Substitutions in a nanobody directed at peptidoglycan-associated lipoprotein

The target was a peptidoglycan-associated lipoprotein from Rhodospirillaceae. Its modelled site comprised a helix, the following loop and parts of nearby segments.

Target sequence: MRSALLVVLCLLASACTPEAGDELIHREPPVQPQRGQATEEYNHGPGDRVFFATDQSDLSEEARRTLERQARFLAFYPSIKVQIEGHADERGTREYNLALGQRRAEAVQTYLIALGVGAGRLSLVSYGKERPAALGSGDAIWRQNRRAVSLFILDASVPKNILPGYPR

Starting nanobody: QVQLQESGGGLVEAGGSLRLSCLGSGLISRLFAMGWFRQAPGKEREFVASIELGSGSTNYADSVKGRFTISRDNAKNTVYLQMSSLKPEDTAVYYCAGLTYGFEFVWGQGTQVTVSS

The predicted pose of the binder on its target:
Amino acid sequence: MRSALLVVLCLLASACTPEAGDELIHREPPVQPQRGQATEEYNHGPGDRVFFATDQSDLSEEARRTLERQARFLAFYPSIKVQIEGHADERGTREYNLALGQRRAEAVQTYLIALGVGAGRLSLVSYGKERPAALGSGDAIWRQNRRAVSLFILDASVPKNILPGYPR
Amino acid sequence: QVQLQESGGGLVEAGGSLRLSCLGSGLISRLFAMGWFRQAPGKEREFVASIELGSGSTNYADSVKGRFTISRDNAKNTVYLQMSSLKPEDTAVYYCAGLTYGFEFVWGQGTQVTVSS
Repeated sequence: MRSALLVVLCLLASACTPEAGDELIHREPPVQPQRGQATEEYNHGPGDRVFFATDQSDLSEEARRTLERQARFLAFYPSIKVQIEGHADERGTREYNLALGQRRAEAVQTYLIALGVGAGRLSLVSYGKERPAALGSGDAIWRQNRRAVSLFILDASVPKNILPGYPR
Repeated sequence: QVQLQESGGGLVEAGGSLRLSCLGSGLISRLFAMGWFRQAPGKEREFVASIELGSGSTNYADSVKGRFTISRDNAKNTVYLQMSSLKPEDTAVYYCAGLTYGFEFVWGQGTQVTVSS
């Protein structure tokens, strides 16, 4: 039967070629919005990132408001999954910053779960200091890098124009 | 100022059908999506279905897929929830909700749906 042969090939392909995008399913957009422009939040969805003080992983009031908008968005689009990326600025060891990024991602995850987002929709990764949003030194640069980023993983049911700044 | 008003709730026997309506008024251009949530006695409010007002793209909770259909009539500023094959478990207050471009909720007052066995 034609369908039986295709099924066998699909099963073998699934077993032999793990669809492991060894790279992340989603990459952070290369350009980020200017924080001081309220209309930019509308253009980039509910806001995709929160920021932290030096060496901290606790959520500021502003961070909590951003995550609340994300949770409301996720409630209307239950198929969206989120990879939460934790990041740090350049100061300190790779190992220290990897751990700090992990704690930042965990703080975001914990808060989104408390807001009703199903835990199975959330995954974590820490990039430590290895993927800076802004290059250079100094406090103005470092504060942009002390962040957690929600990468919304879109499927065919989610309109592309909702998150126009996100890679496809 | 966006206002949402539900209608069409009531008592229906299991296996029956009901259509809910949600009329939007005021600054409805501030909404990019509308949908339905429900709250059964003693339970938390849960998502049922949503529709994006621009594209018409829809989403459904797993518990209602294949039984409920969300649709809209832009000319009437109305979103509908067609409920079919109703079960006693669908008994709840159904709320219309809007999601603004600022990602804030707008809620209706709710309409009772009761499915008898």

All structures and binding effects were computed, and none was tested experimentally. Numbering is sequential along each chain and follows no antibody scheme. Initially, the nanobody surrounded target Phe76, while its CDR3 loop engaged target Arg72.

Round 1 introduced M34F/F105Q. Met34 in CDR1 grazed target Phe76, and Phe105 in CDR3 rested against target Arg72 and Phe76. The pair was predicted to reduce affinity greatly relative to the starting design. No reliable pose emerged, and neither substitution could be blamed alone.

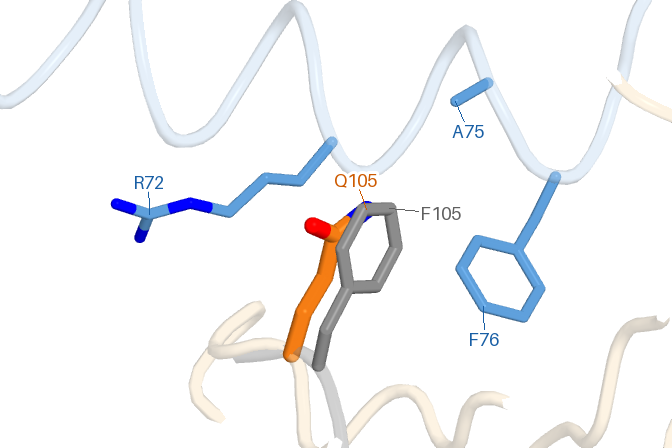
F105Q beside target Arg72 and Phe76, with the old side chain gray, the new orange and target residues blue. Here and below, any dashes link polar atoms that lie close in one sampled model; the discussion ignores those that don't recur across predictions.

Round 2 tested G102L/F103W in CDR3. Gly102 brushed target Arg69, while Phe103 lay against target Gly45, Pro46, Arg69 and Phe73, its backbone hydrogen-bonding to Arg72. The variant was expected to bind far less strongly. Its placement was uncertain; leucine may have restricted a turn that glycine allowed.

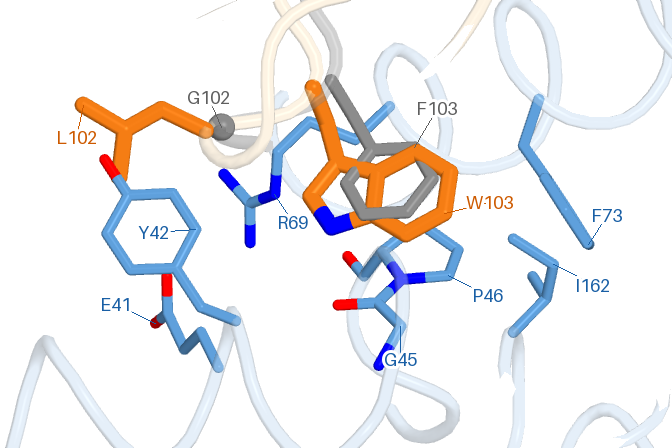
G102L/F103W overlaid on the earlier pose, near target Pro46, Arg69 and Phe73.

Round 3, S50F/F103D, changed the same phenylalanine along with CDR2 Ser50, which hydrogen-bonded to the backbone of target Phe76. The complex was predicted to be much less tight than the running best. It had no dependable pose, plausibly because a hydroxyl was lost and a charge replaced a packed ring.

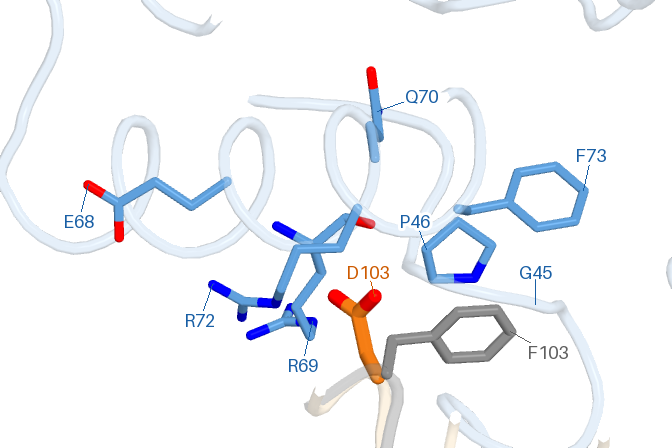
F103D overlaid on the earlier pose, near target Arg69, Arg72 and Phe73.

Round 4, Y101V/F105Q, again removed the ring beside target Arg72 and Phe76, and replaced CDR3 Tyr101, which lacked a stable contact. The nanobody was predicted to bind far worse, and could not be placed reliably. Recurrence cast suspicion on Gln105 without isolating it.

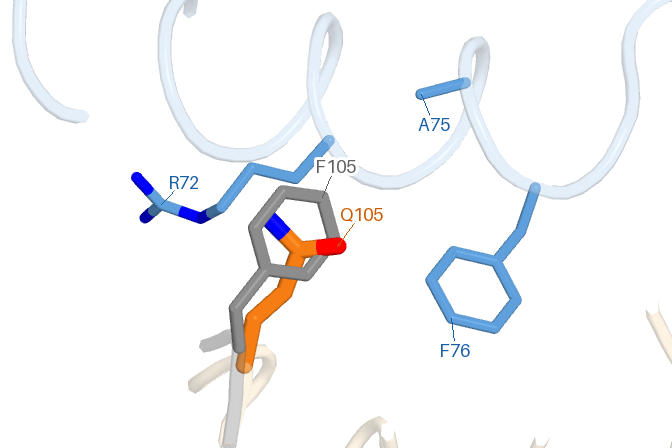
F105Q overlaid on the earlier pose, near target Arg72, Ala75 and Phe76.

Round 5, G35M/F103M, altered CDR1 Gly35, at the edge of target Phe76, and the binder's extensively packed Phe103. The modelled hold was much weaker. No pose was clear, though crowding at 35 or loss of the ring could have contributed.

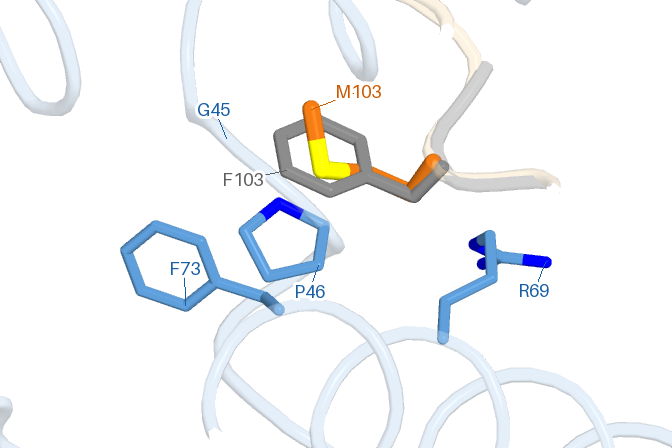
F103M overlaid on the earlier pose, near target Pro46, Arg69 and Phe73.

Round 6 introduced A33Y/E52I. CDR1 Ala33 contacted target Phe76, and CDR2 Glu52 contacted target Pro159 and Ile162. Predicted affinity was essentially unaltered, and the pair was not kept. The pose differed, however: Tyr33 met target Ala114 and hydrogen-bonded to its backbone, while Ile52 had no persistent partner. The tie therefore did not show that tyrosine fitted the original site.

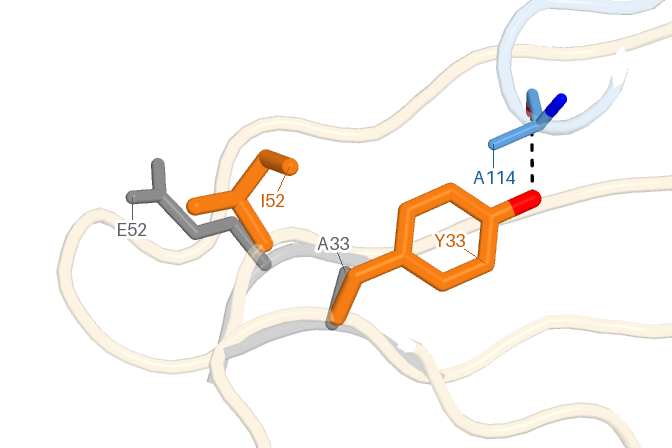
A33Y/E52I near target Ala114, with the old binder overlaid on the new pose.

Round 7, A33Y/L99F, changed Ala33 together with CDR3 Leu99, which lay against target Arg72 and Phe76. The pair was predicted to reduce affinity sharply. No convincing pose remained, perhaps because two added rings overfilled the space around target Phe76.

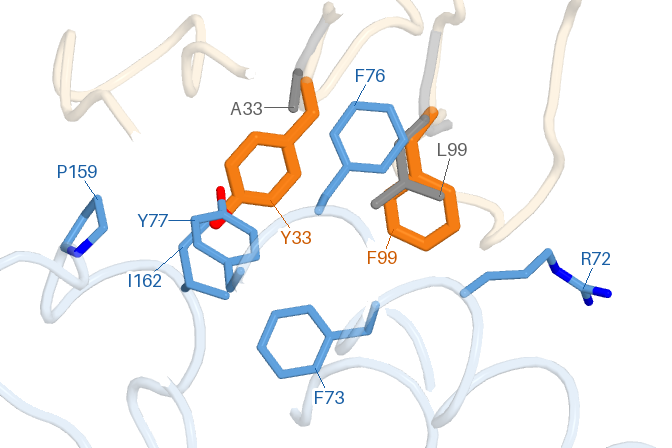
A33Y/L99F overlaid on the earlier pose, near target Arg72, Phe76 and Tyr77.

Round 8 tested G98P/Y101I in CDR3, where Gly98 skimmed target Phe76 and Tyr101 had no lasting contact. The variant was computed to bind much less strongly. Its pose was unresolved; proline may have distorted the loop.

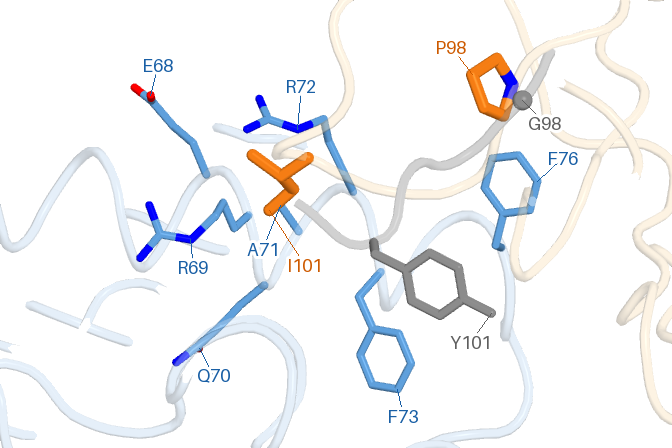
G98P/Y101I overlaid on the earlier pose, near target Arg72, Phe73 and Phe76.

Round 9, F32L/F103W, replaced CDR1 Phe32, against target Tyr77 and Ile162, and Phe103, beside target Phe73. Computed binding was about as tight as for the running best, which was retained. Leu32 made only marginal contact, whereas Trp103 preserved the old contacts and added a hydrogen bond to the backbone of target Gly45. A gain may have offset a loss.

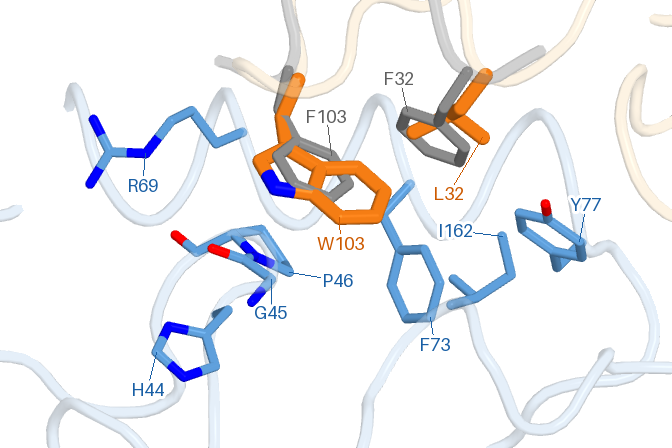
F32L/F103W near target Gly45, Phe73, Tyr77 and Ile162.

Round 10, G98S/E104D, changed Gly98, beside target Phe76, and CDR3 Glu104, which formed a salt bridge with target Arg72. The nanobody was expected to bind far worse. No pose was secure; the shorter acid may have reached poorly, or serine may have disturbed the loop.

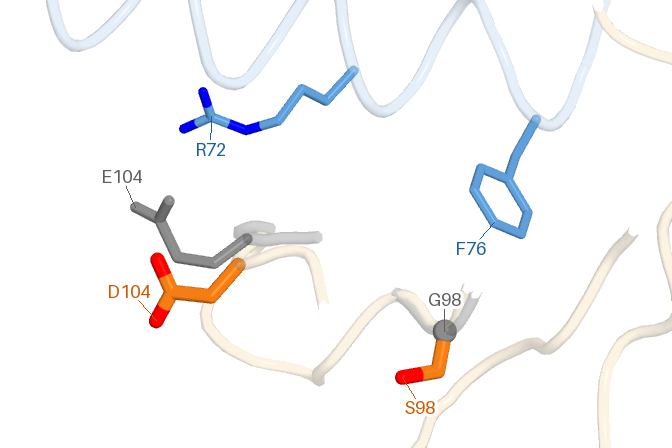
G98S/E104D overlaid on the earlier pose, near target Arg72 and Phe76.

Round 11 introduced E52G/S55R in CDR2. Glu52 lay against target Pro159 and Ile162, and Ser55 grazed Pro159. The predicted hold was stronger, making this the running best. Neither new residue made a steady contact, but binder Asn59 gained a hydrogen bond to target Ser157. The benefit may have come indirectly, through resettling of the loop.

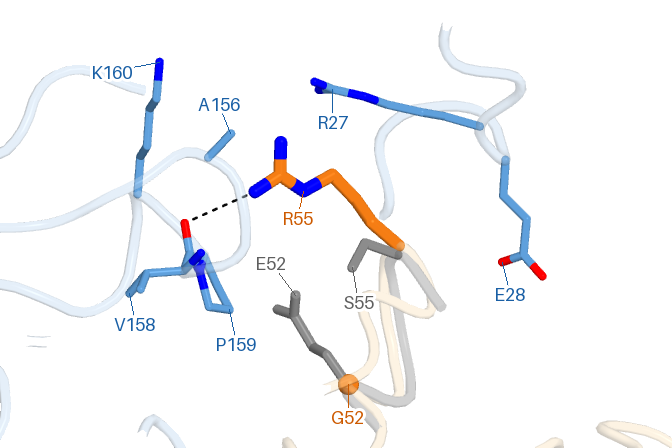
E52G/S55R near target Ala156 and Pro159, with the old binder overlaid on the new pose.

Round 12 tested R30S/F105E. CDR1 Arg30 had no regular partner, while Phe105 contacted target Arg72 and Phe76. Predicted affinity improved, and both substitutions were carried forward. In a shifted pose, Glu105 contacted only Arg72, binder Leu99 gained packing there relative to the preceding model, and binder Tyr101 lost a contact that model had with target Tyr42. Charge complementarity could explain why glutamate fared better than neutral glutamine, although the accompanying substitutions differed.

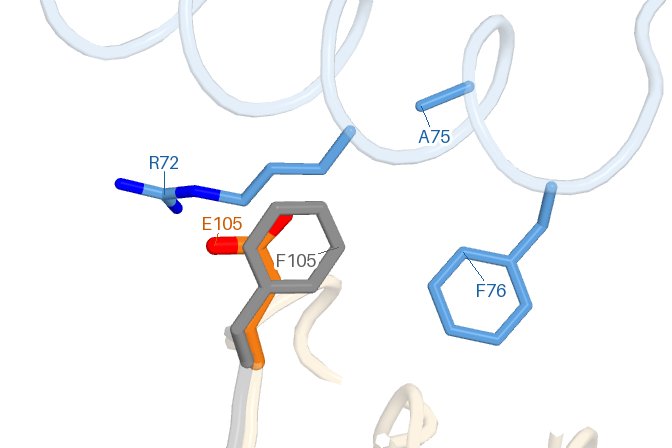
F105E near target Arg72, Ala75 and Phe76.

Round 13 tested F32W/A97V. Phe32 still met target Tyr77 and Ile162, and CDR3 Ala97 now only brushed target Phe76. The pair was predicted to lower affinity greatly and was dropped. Val97 packed against Phe76, but the pose moved, Trp32 exchanged target Tyr77 for Arg168, and binder Leu99 left target Arg72. Added bulk apparently displaced useful contacts.

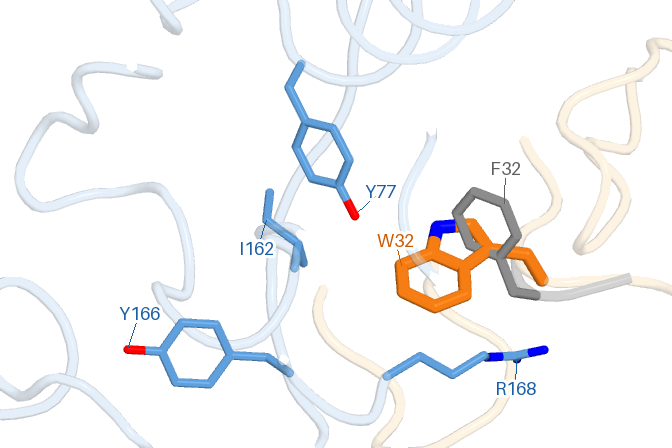
F32W near target Tyr77, Ile162 and Arg168, with the old binder overlaid on the new pose.

Round 14 introduced A33V/E105D. Ala33 lightly touched target Phe76 and Tyr77, and Glu105 lay against target Arg72. The variant was predicted to bind more strongly and became the running best. Val33 packed against both rings, and Asp105 formed a salt bridge with Arg72. Either the modest hydrophobic enlargement or the better-placed charge could have been responsible.

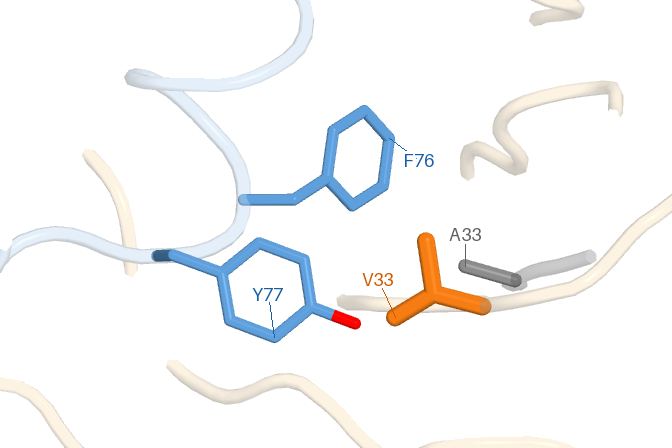
A33V near target Phe76 and Tyr77.

Round 15 tested S57T/L99G. CDR2 Ser57 contacted target Ser157, and Leu99 spanned target Arg72 and Phe76. The modelled complex was far less tight than the running best. It lacked a trustworthy pose, possibly because glycine left a cavity at the centre of the interface.

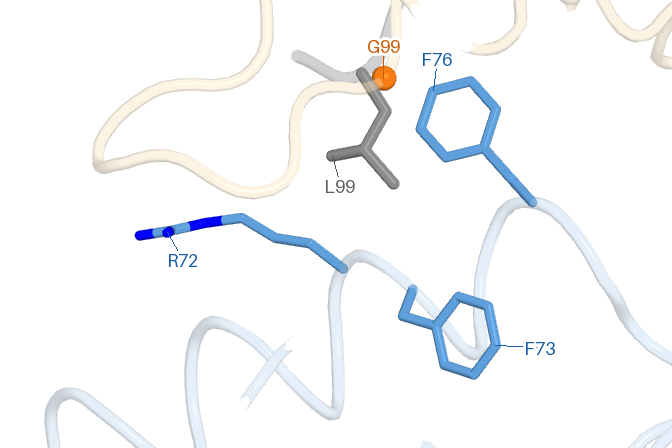
L99G overlaid on the earlier pose, near target Arg72, Phe73 and Phe76.

The best design overall came from round 14, carried R30S/A33V/E52G/S55R/F105D, and was predicted to bind far better than the start.

Final sequence: QVQLQESGGGLVEAGGSLRLSCLGSGLISSLFVMGWFRQAPGKEREFVASIGLGRGSTNYADSVKGRFTISRDNAKNTVYLQMSSLKPEDTAVYYCAGLTYGFEDVWGQGTQVTVSS

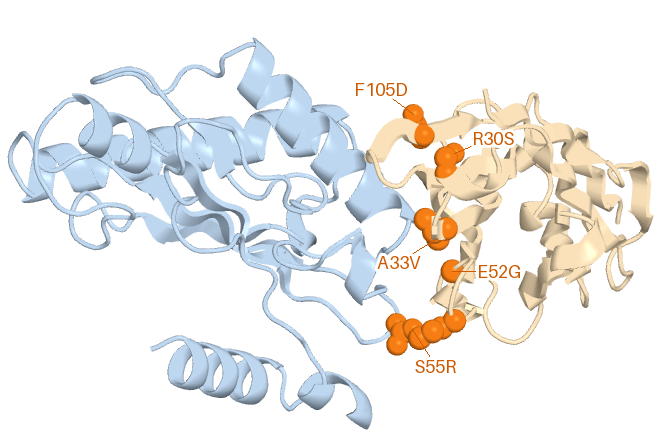
The final complex, with the target pale blue, the binder pale orange and side chains differing from the start as orange spheres.

The predictions favored a close hydrophobic enclosure of target Phe76 by binder Val33, Ala97, Leu99 and framework Phe37 and Phe47, with Ser50 bonding to its backbone. They also favored acidic Glu104 and Asp105 beside target Arg72, an aromatic residue at 103, and Phe32 against target Tyr77 and Ile162. In CDR2, the preferred design combined Gly52 with hydrogen bonds from Asn59 to target Ser157 and, in the final model, from Arg55 to the backbone of target Ala156. Variants that added much bulk around target Phe76, replaced binder glycines 35, 98 or 102, or shortened Leu99 or Glu104 were generally disfavored, although paired substitutions left each individual attribution tentative.